# Fitting a nanobody to the strands and loops of a DUF4279 protein

How can a binder cover hydrophobic side chains while satisfying the charged groups beside them? The target, a DUF4279 domain-containing protein from Oxalobacteraceae, poses this problem at a site where aliphatic and aromatic residues mingle with aspartates, glutamates and small hydroxyl-bearing residues. Burying nonpolar surface is generally favorable, but taking water away from a carboxylate is costly unless another partner replaces it.

Target sequence: MNDYLIESYVGVGPIKLGMKRDDVHALIGPPKSSSTADPAEDVVDYWHANSLQLTFSEDVRELVEISLYPGLDGVEFRGIKLFEERGVDVLKQLRDLDSKPRVITGVSIFLQLGLAVAGFEHDEDDDKSVTVFAHGLWDE

Starting nanobody (VHH): QLQLVESGGGLVQAGGSMRLSCAASGSIRFANIGWHRQAPGKQRELVAAIVFGATKYDDSVKGRFTISRDNTKNTVYLQMNSLKVEDTAVYYCARYDRRKLEPDYWGQGTQVTVSS

Computed backbone of the complex, before any changes:
């Protein structure tokens, strides 16, 4: 039903952080396209008109980031429908769960929740993203 | 090695419009990239950026400036309308580190001068 249920530091639905790239491809099929991400040379795989993006670390070749965009249905975190509610209301609810996100260049990074959100300070629905990340990756 | 080259700057009267271009030597399809500016005697400041597909604007330019990207030309644009003398600065294109979300590479800059 909700294939994109976010669980902090675990994954999104059946897609789990720490999976090997081949195992993800076996699970959800091959990606439509792929690229590398500077400077780490991580591999990024894309599905669903780029609305689902999976980043595999070059170092350990495991899934370390899951990026979700509004083209996906049913993106949800702890009952919050991230792309269906007003962006500012989503941010308020996330801050109720983690009151001091790191904010830089329009991205709010909720280290207690293991997710980063961009574009939620505006009501523009098409201009948003959510990234679910592994431990130790964003807490420099 | 990535190169970012800004163009399109120059002299324009207040109230006018101008479009800046940032041409990249490699793919920017999924890059975090944006525009910063530095006025004389001031620190370099964010103008507009595309980060994880979402746009961010400094409050001073909202409604007047629009950032956009043409992936087939590996070019990012800054459309600047209703220009003010206060917009006078050197405008820099920057790529952002994916996780730190801070600029890790800068172009050379292009001068924009807005006359009254």
């Amino acid at each position: 039903m909700n294939d994109y249920l976010i669980e902090s530091y675990v994954g999104v639905g059946p897609i789990k952080l720490g999976m090997k790239r081949d195992d993800v491809h076996a699970l959800i099929g091959p990606p439509k396209s792929s690229s590398t991400a500077d400077p780490a040379e991580d591999v990024v795989d894309y599905w669903h008109a780029n609305s689902l993006q999976l980043t595999f670390s070059e170092d350990v070749r495991e899934l370390v980031e899951i990026s979700l965009y509004p083209g996906l249905d049913g993106v949800e975190f702890r009952g919050i429908k991230l792309f269906e509610e007003r962006g500012v209301d989503v941010l308020k609810q996330l801050r109720d769960l983690d009151s001091k996100p790191r904010v830089i260049t329009g991205v709010s990074i909720f280290l207690q929740l293991g997710l980063a959100v961009a574009g939620f300070e505006h009501d523009e629905d098409d201009d948003k993203s959510v990234t679910v990340f592994a431990h130790g990756l964003w807490d420099e | 090695q990535l190169q970012l080259v800004e163009s399109g700057g120059g002299l324009v009267q207040a109230g006018g419009s101008m479009r800046l271009s940032c041409a990249a030597s490699g793919s920017i399809r999924f890059a975090n990239i944006g525009w910063h500016r530095q006025a004389p005697g001031k620190q370099r400041e964010l103008v507009a950026a595309i980060v994880f597909g979402a746009t961010k604007y400094d409050d001073s330019v909202k409604g007047r400036f629009t950032i956009s990207r043409d992936n087939t030309k590996n070019t990012v644009y800054l459309q600047m309308n209703s220009l003010k003398v206060e917009d006078t600065a050197v405008y820099y294109c920057a790529r952002y580190d994916r996780r730190k979300l801070e600029p890790d590479y800068w172009g050379q800059g292009t001068q924009v001068t807005v006359s009254s």

All structures and binding outcomes here are predictions drawn from a modeled interface, and none is measured. Numbering runs sequentially along each chain and follows no antibody scheme.

In the starting model, the binder's CDR1 rests against target S35, Y46 and N50. CDR2 hydrogen-bonds to target Y69, D127 and S129, while CDR3 pairs with target D42 and E65. Both of these loops also meet target T105 and V107. Each mutant is compared with the reference, the best design so far, which is initially the starting nanobody.

## L101F in CDR3

Predicted binding is much weaker with L101F. Binder L101 lies against target I104 and V107 and makes a backbone hydrogen bond with target T105. Phenylalanine is also hydrophobic, but the mutant cannot be placed reliably on the target, so its contacts are unknown. A broad, rigid ring may fit this aliphatic patch less well than a branched chain. Leucine stays.

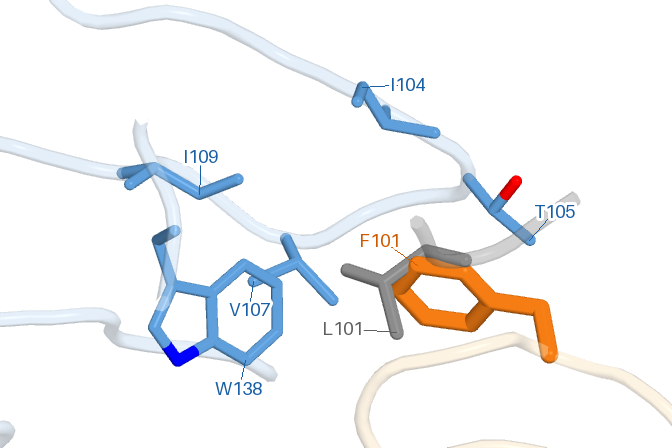
L101F near target I104, T105 and V107, with the old side chain in gray, the new one in orange and target residues in blue. In every panel, a dashed line is a polar contact in that particular model; some don't hold up in repeat predictions, and the text doesn't count them.

## F30Y in CDR1

F30Y leaves predicted binding essentially unchanged. Binder F30 contacts target S35, Y46 and N50. Tyrosine keeps the Y46 and N50 contacts and adds a hydrogen bond to N50, but loses S35, while binder Y96 loses its contact with target T105. These gains and losses may cancel, and the reference keeps phenylalanine.

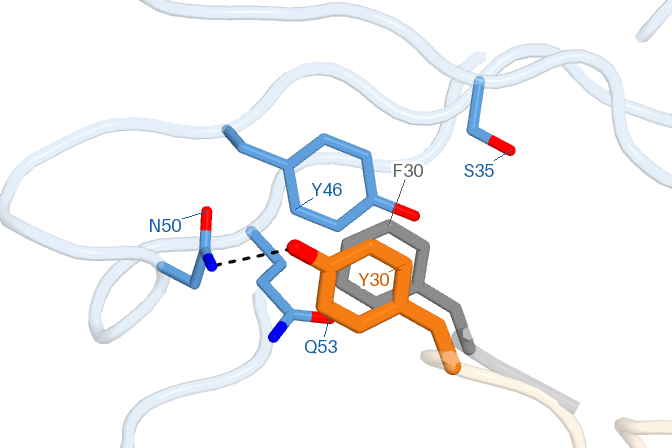
F30Y beside target S35, Y46, N50 and Q53.

## R98L in CDR3

The R98L mutant underperforms greatly in silico and is set aside. Binder R98 forms a salt bridge with E65 on a target strand. Leucine cannot supply that charge, and no dependable bound arrangement emerges. One plausible cost is bringing a nonpolar group toward a carboxylate that needs polar partners.

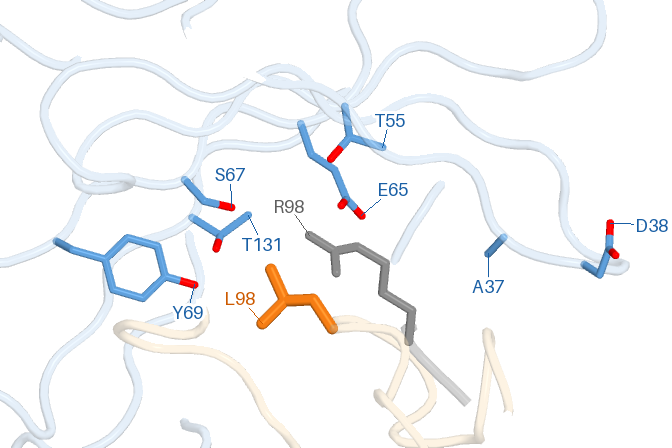
R98L with target A37, D38, T55 and E65.

## V51Y in CDR2

With V51Y, predicted affinity is far lower, so valine is retained. Binder V51 nestles against target T105 and V107, both small and branched like itself. The mutant's position on the target is uncertain, but tyrosine may simply need more room than this close contact allows.

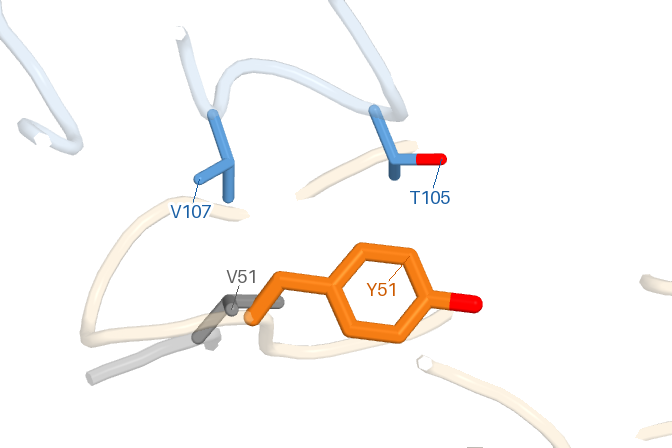
V51Y next to target T105 and V107.

## A54L in CDR2

A54L sharply reduces predicted binding and is not kept. Binder A54, whose side chain is only a methyl group, sits against target A118 and D127. Leucine offers more hydrophobic surface, yet yields no trustworthy complex. Extra surface helps only where it fits, and space here is probably tight.

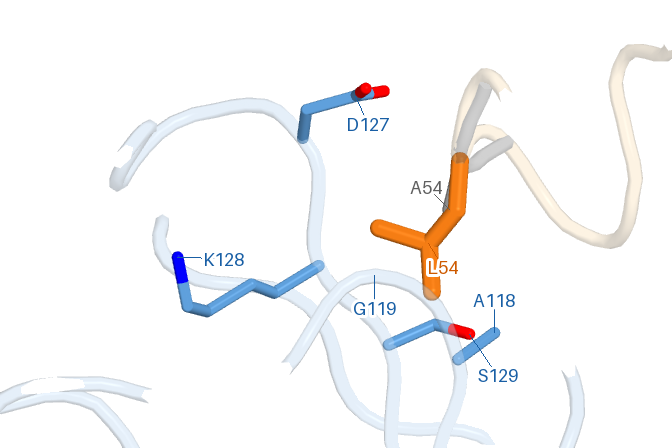
A54L laid onto the reference pose, with target A118, G119, D127 and S129.

## R98K in CDR3

R98K is far inferior by the score, and arginine remains. Lysine preserves the positive charge that binder R98 directs at target E65, but the model finds no convincing way to seat this mutant. Charge alone therefore seems insufficient. Arginine's longer reach and flat guanidinium group, well shaped for hydrogen bonding to a carboxylate, may both matter.

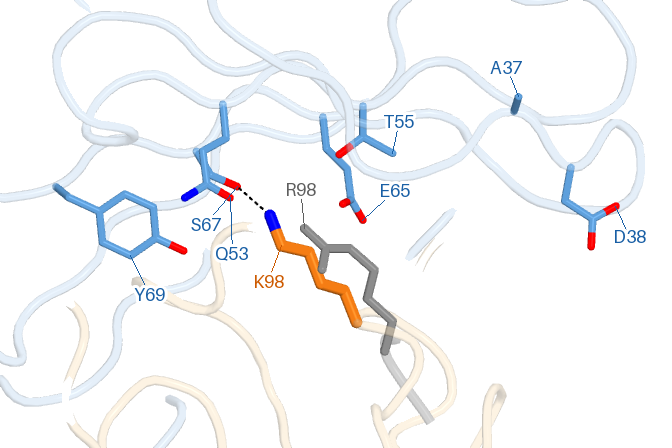
R98K among target A37, D38, T55 and E65.

## D97Y in CDR3

Predicted binding falls steeply with D97Y, which is discarded. Binder D97 has no persistent contact with the target, and the tyrosine mutant has no reliable placement, so contacts do not explain the result. An effect on the shape of CDR3, next to binder R98, is one possibility.

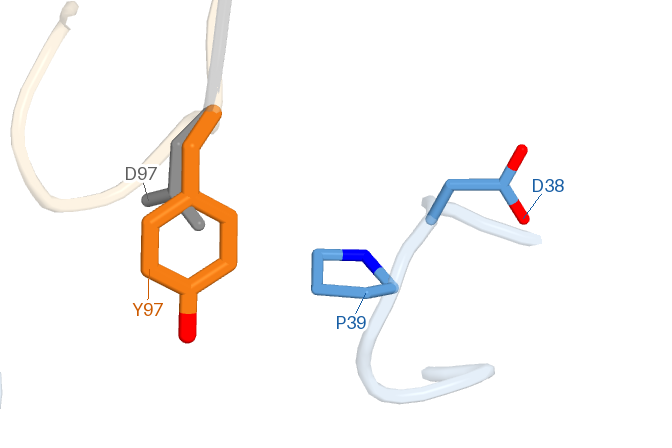
D97Y superimposed on the reference pose, near target D38 and P39.

## Y96F in CDR3

Y96F gives much lower predicted affinity and is not adopted. Binder Y96 leans on target T105. Phenylalanine removes only the hydroxyl, yet the bound geometry becomes uncertain. The T105 contact does not readily account for this, although the hydroxyl could help organize the binder's own loop.

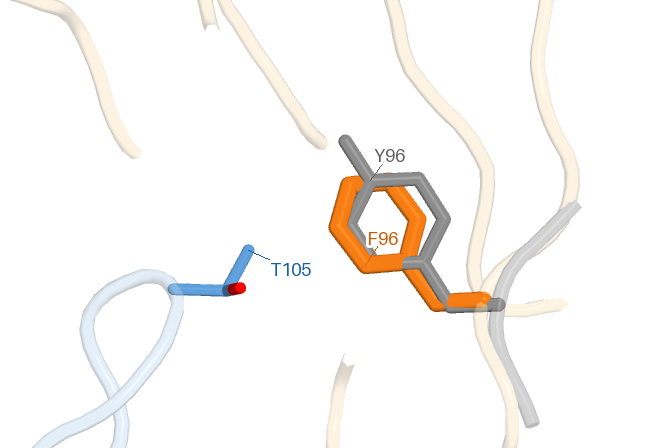
Y96F overlaid on the reference pose beside target T105.

## Y96S in CDR3

For Y96S, predicted binding is greatly reduced. Serine has a hydroxyl but lacks the ring with which binder Y96 can reach target T105, and no credible complex results. Together with Y96F, this suggests that the position needs the whole tyrosine, which the reference keeps.

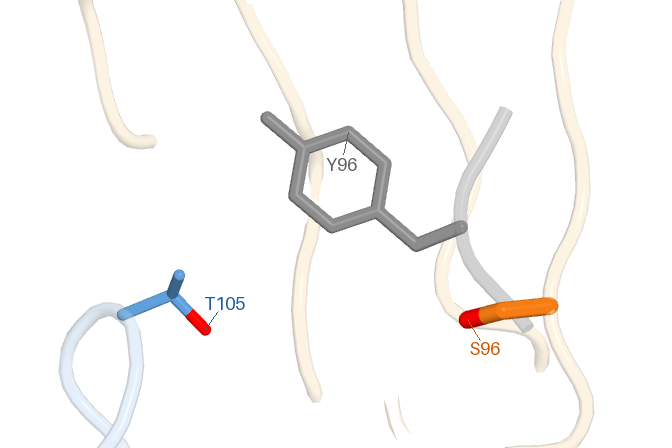
Y96S with target T105.

## A54Y in CDR2

The A54Y mutant has far weaker predicted binding. A large ring replaces the binder methyl group that meets target A118 and D127, and the docking becomes unreliable. Since aliphatic leucine and aromatic tyrosine fare alike, bulk is the likely shared problem. Alanine stays.

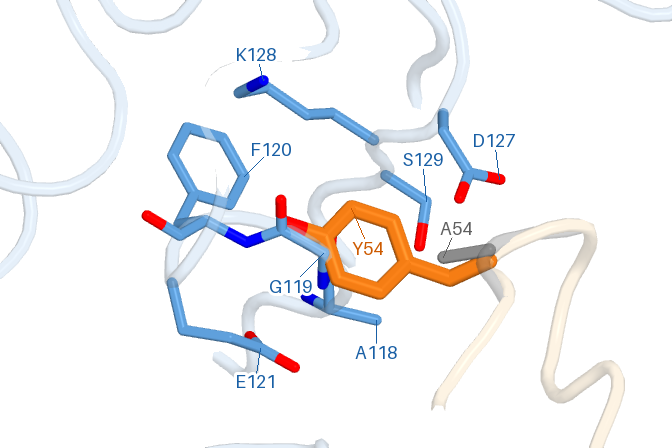
A54Y placed on the reference pose, with target A118, F120, E121 and D127.

## T55H in CDR2

T55H underperforms by a wide margin in silico and is dropped. Binder T55 engages D127, in a target loop, through both backbone and side-chain hydrogen bonding. Histidine can also donate a hydrogen bond, but its ring holds the donor farther from the backbone. That mismatch may be why the mutant lacks a well-defined binding mode.

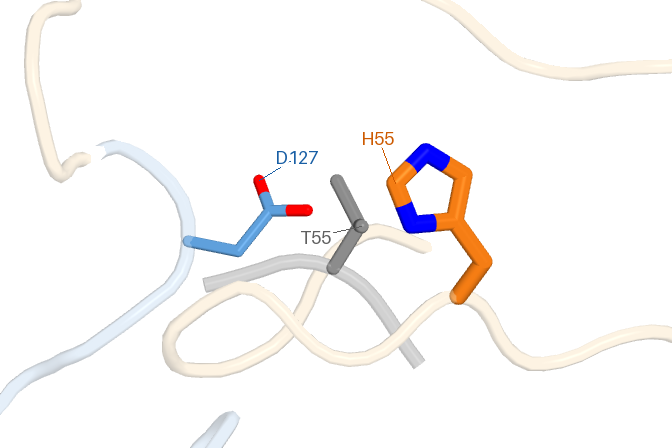
Binder T55H beside target D127.

## R98M in CDR3

Predicted affinity is much lower for R98M. Methionine resembles arginine's long, flexible stem but cannot form its salt bridge to target E65, and the modeled complex is too uncertain to interpret. The leucine, lysine and methionine results together point to a need for the guanidinium group itself. Binder R98 is retained.

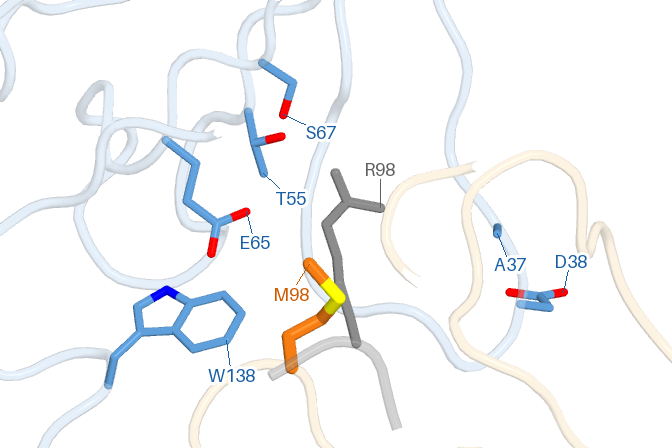
R98M near target A37, T55, E65 and W138.

## T55D in CDR2

By the score, T55D is markedly inferior, and the reference stands. Where binder T55 hydrogen-bonds to target D127, aspartate would bring like charges together and remove a hydroxyl donor. Repulsion is plausible, though no reliable structure shows it. Loss of threonine's bonding geometry would also account for the histidine result.

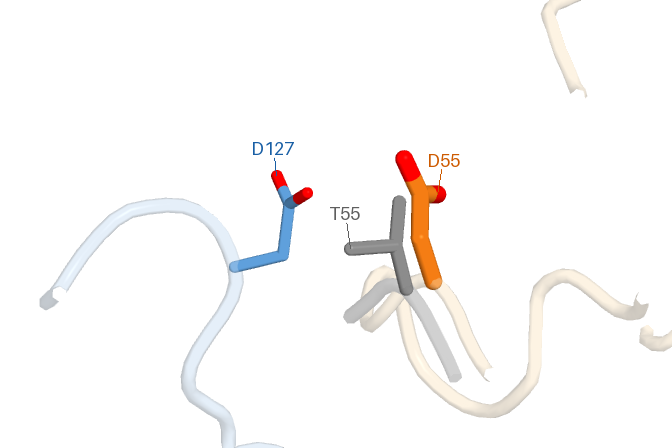
Binder T55D next to target D127.

## T55K in CDR2

T55K makes predicted binding much weaker. Lysine might seem a natural partner for target D127, yet this mutant finds no secure placement either. Histidine, aspartate and lysine all fare poorly despite their different charges, suggesting that the short-range hydrogen bond from threonine is what suits this spot. Binder T55 stays.

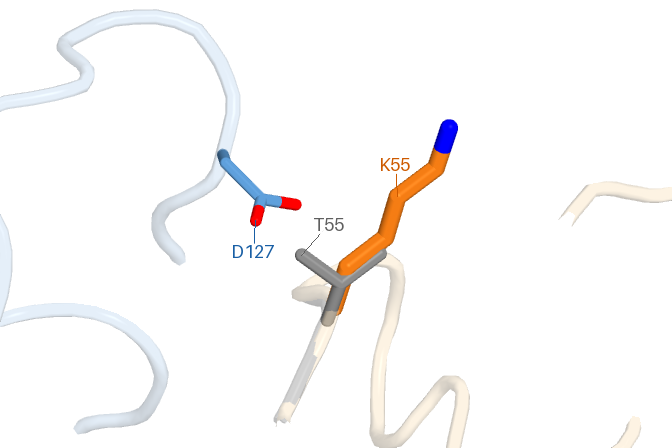
Binder T55K laid over the reference pose, with target D127.

## F52R in CDR2

F52R makes predicted binding much stronger. Binder F52 rests against target W138 and makes backbone hydrogen bonds with target Y69 and S129. Arginine gives up the Y69 bond but keeps the W138 and S129 interactions. It adds a salt bridge to target E65, a hydrogen bond to target T131 and packing against target V107. Elsewhere, binder R98 gains a contact with target A37.

Arginine appears to match the mixed chemistry here: its hydrocarbon stem can cover nonpolar surface while its charged tip satisfies a carboxylate and a hydroxyl. The new contacts arrive together, so their individual contributions are unknown. The F52R mutant becomes the reference.

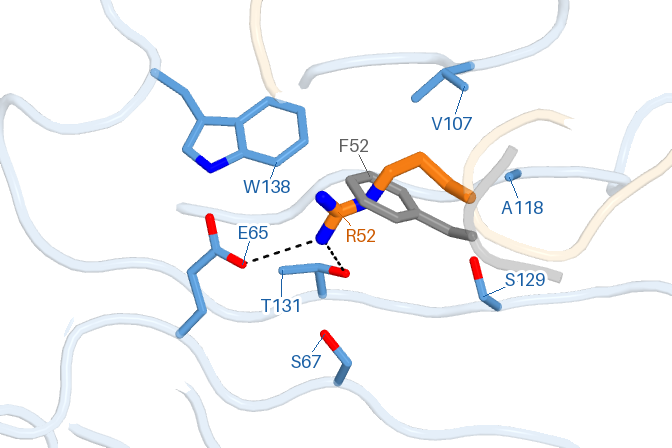
F52R among target E65, V107, S129, T131 and W138.

## R29E in CDR1

Adding R29E improves predicted binding over the F52R reference. Binder residue 29 only grazes target N50, whether it is arginine or glutamate, so direct contacts do not explain the gain. The charge reversal might alter CDR1's conformation or the electrostatics within the binder. The reference now carries both R29E and F52R.

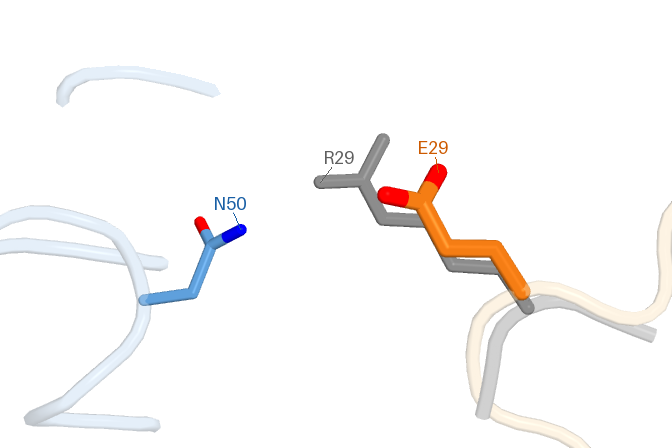
R29E near target N50.

## R95I in CDR3

With R95I, predicted affinity is lower than that of the reference. Binder R95 makes only glancing contact with target D38, and isoleucine has no lasting target contact. Binder V51 regains contact with target V107, evidently without compensating. Arginine may offer longer-range attraction to this acidic site or support CDR3, and it is kept.

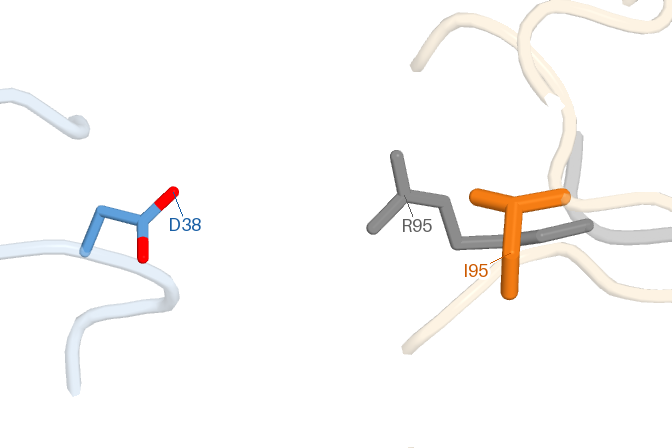
R95I beside target D38.

## R99S in CDR3

The R99S mutant underperforms the reference in silico. Binder R99 forms salt bridges with target D42 and E65 and lies against target L137. Serine instead hydrogen-bonds to the L137 backbone and touches target W138, while binder V51 recovers its contact with target V107. These interactions probably cannot repay the lost charge pairing, and the substitution is not carried forward.

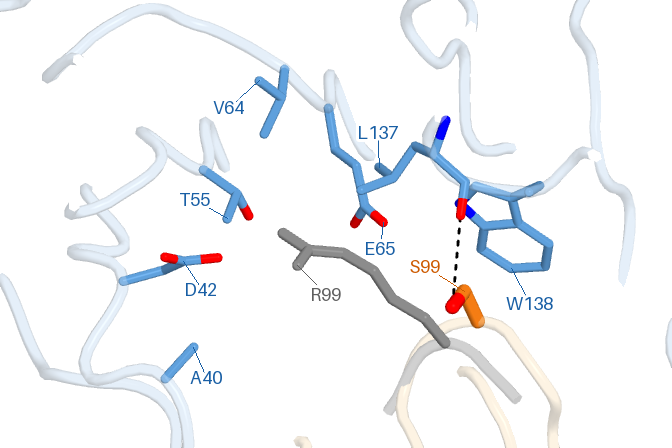
R99S with target D42, E65, L137 and W138.

## The resulting design

The best design overall combines R29E and F52R. Its predicted binding is far stronger than that of the starting nanobody, and its interface is modeled with confidence.

Final sequence: QLQLVESGGGLVQAGGSMRLSCAASGSIEFANIGWHRQAPGKQRELVAAIVRGATKYDDSVKGRFTISRDNTKNTVYLQMNSLKVEDTAVYYCARYDRRKLEPDYWGQGTQVTVSS

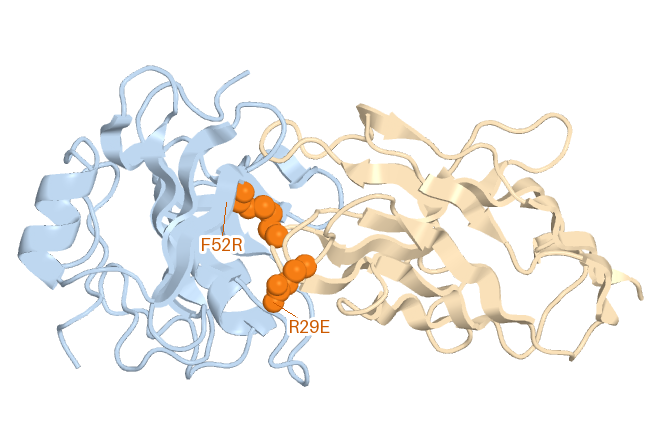
The whole final complex, with the target in pale blue, the binder in pale orange and the R29E and F52R side chains as orange spheres.

## What this target wants from a binder

The predictions favor arginines at binder positions 52, 98 and 99, converging on target E65. Each also makes other contacts: R52 with target V107, S129, T131 and W138, R98 with target A37 and T55, and R99 with target D42 and L137.

Around this charged center, the models favor a close fit. On the binder, that means compact V51 against target T105, small A54 against target A118 and D127, T55 hydrogen-bonding to target D127, and aliphatic L101 on target I104 and V107. Binder K56 also contacts target T105 and G106, though no substitution tests it. Binder position 30 accepts either phenylalanine or tyrosine against target Y46 and N50. Binder E29, R95, Y96 and D97 are preferred over the alternatives tried, for reasons the contacts leave open.

The predictions argue against adding bulk at binder positions 51, 54 and 101, replacing threonine at 55, or removing the CDR3 arginines. They also discourage choosing by charge alone, since lysine fares poorly at both 55 and 98. Positive charge appears to be favored where the side chain's reach and hydrogen-bonding shape also fit the target.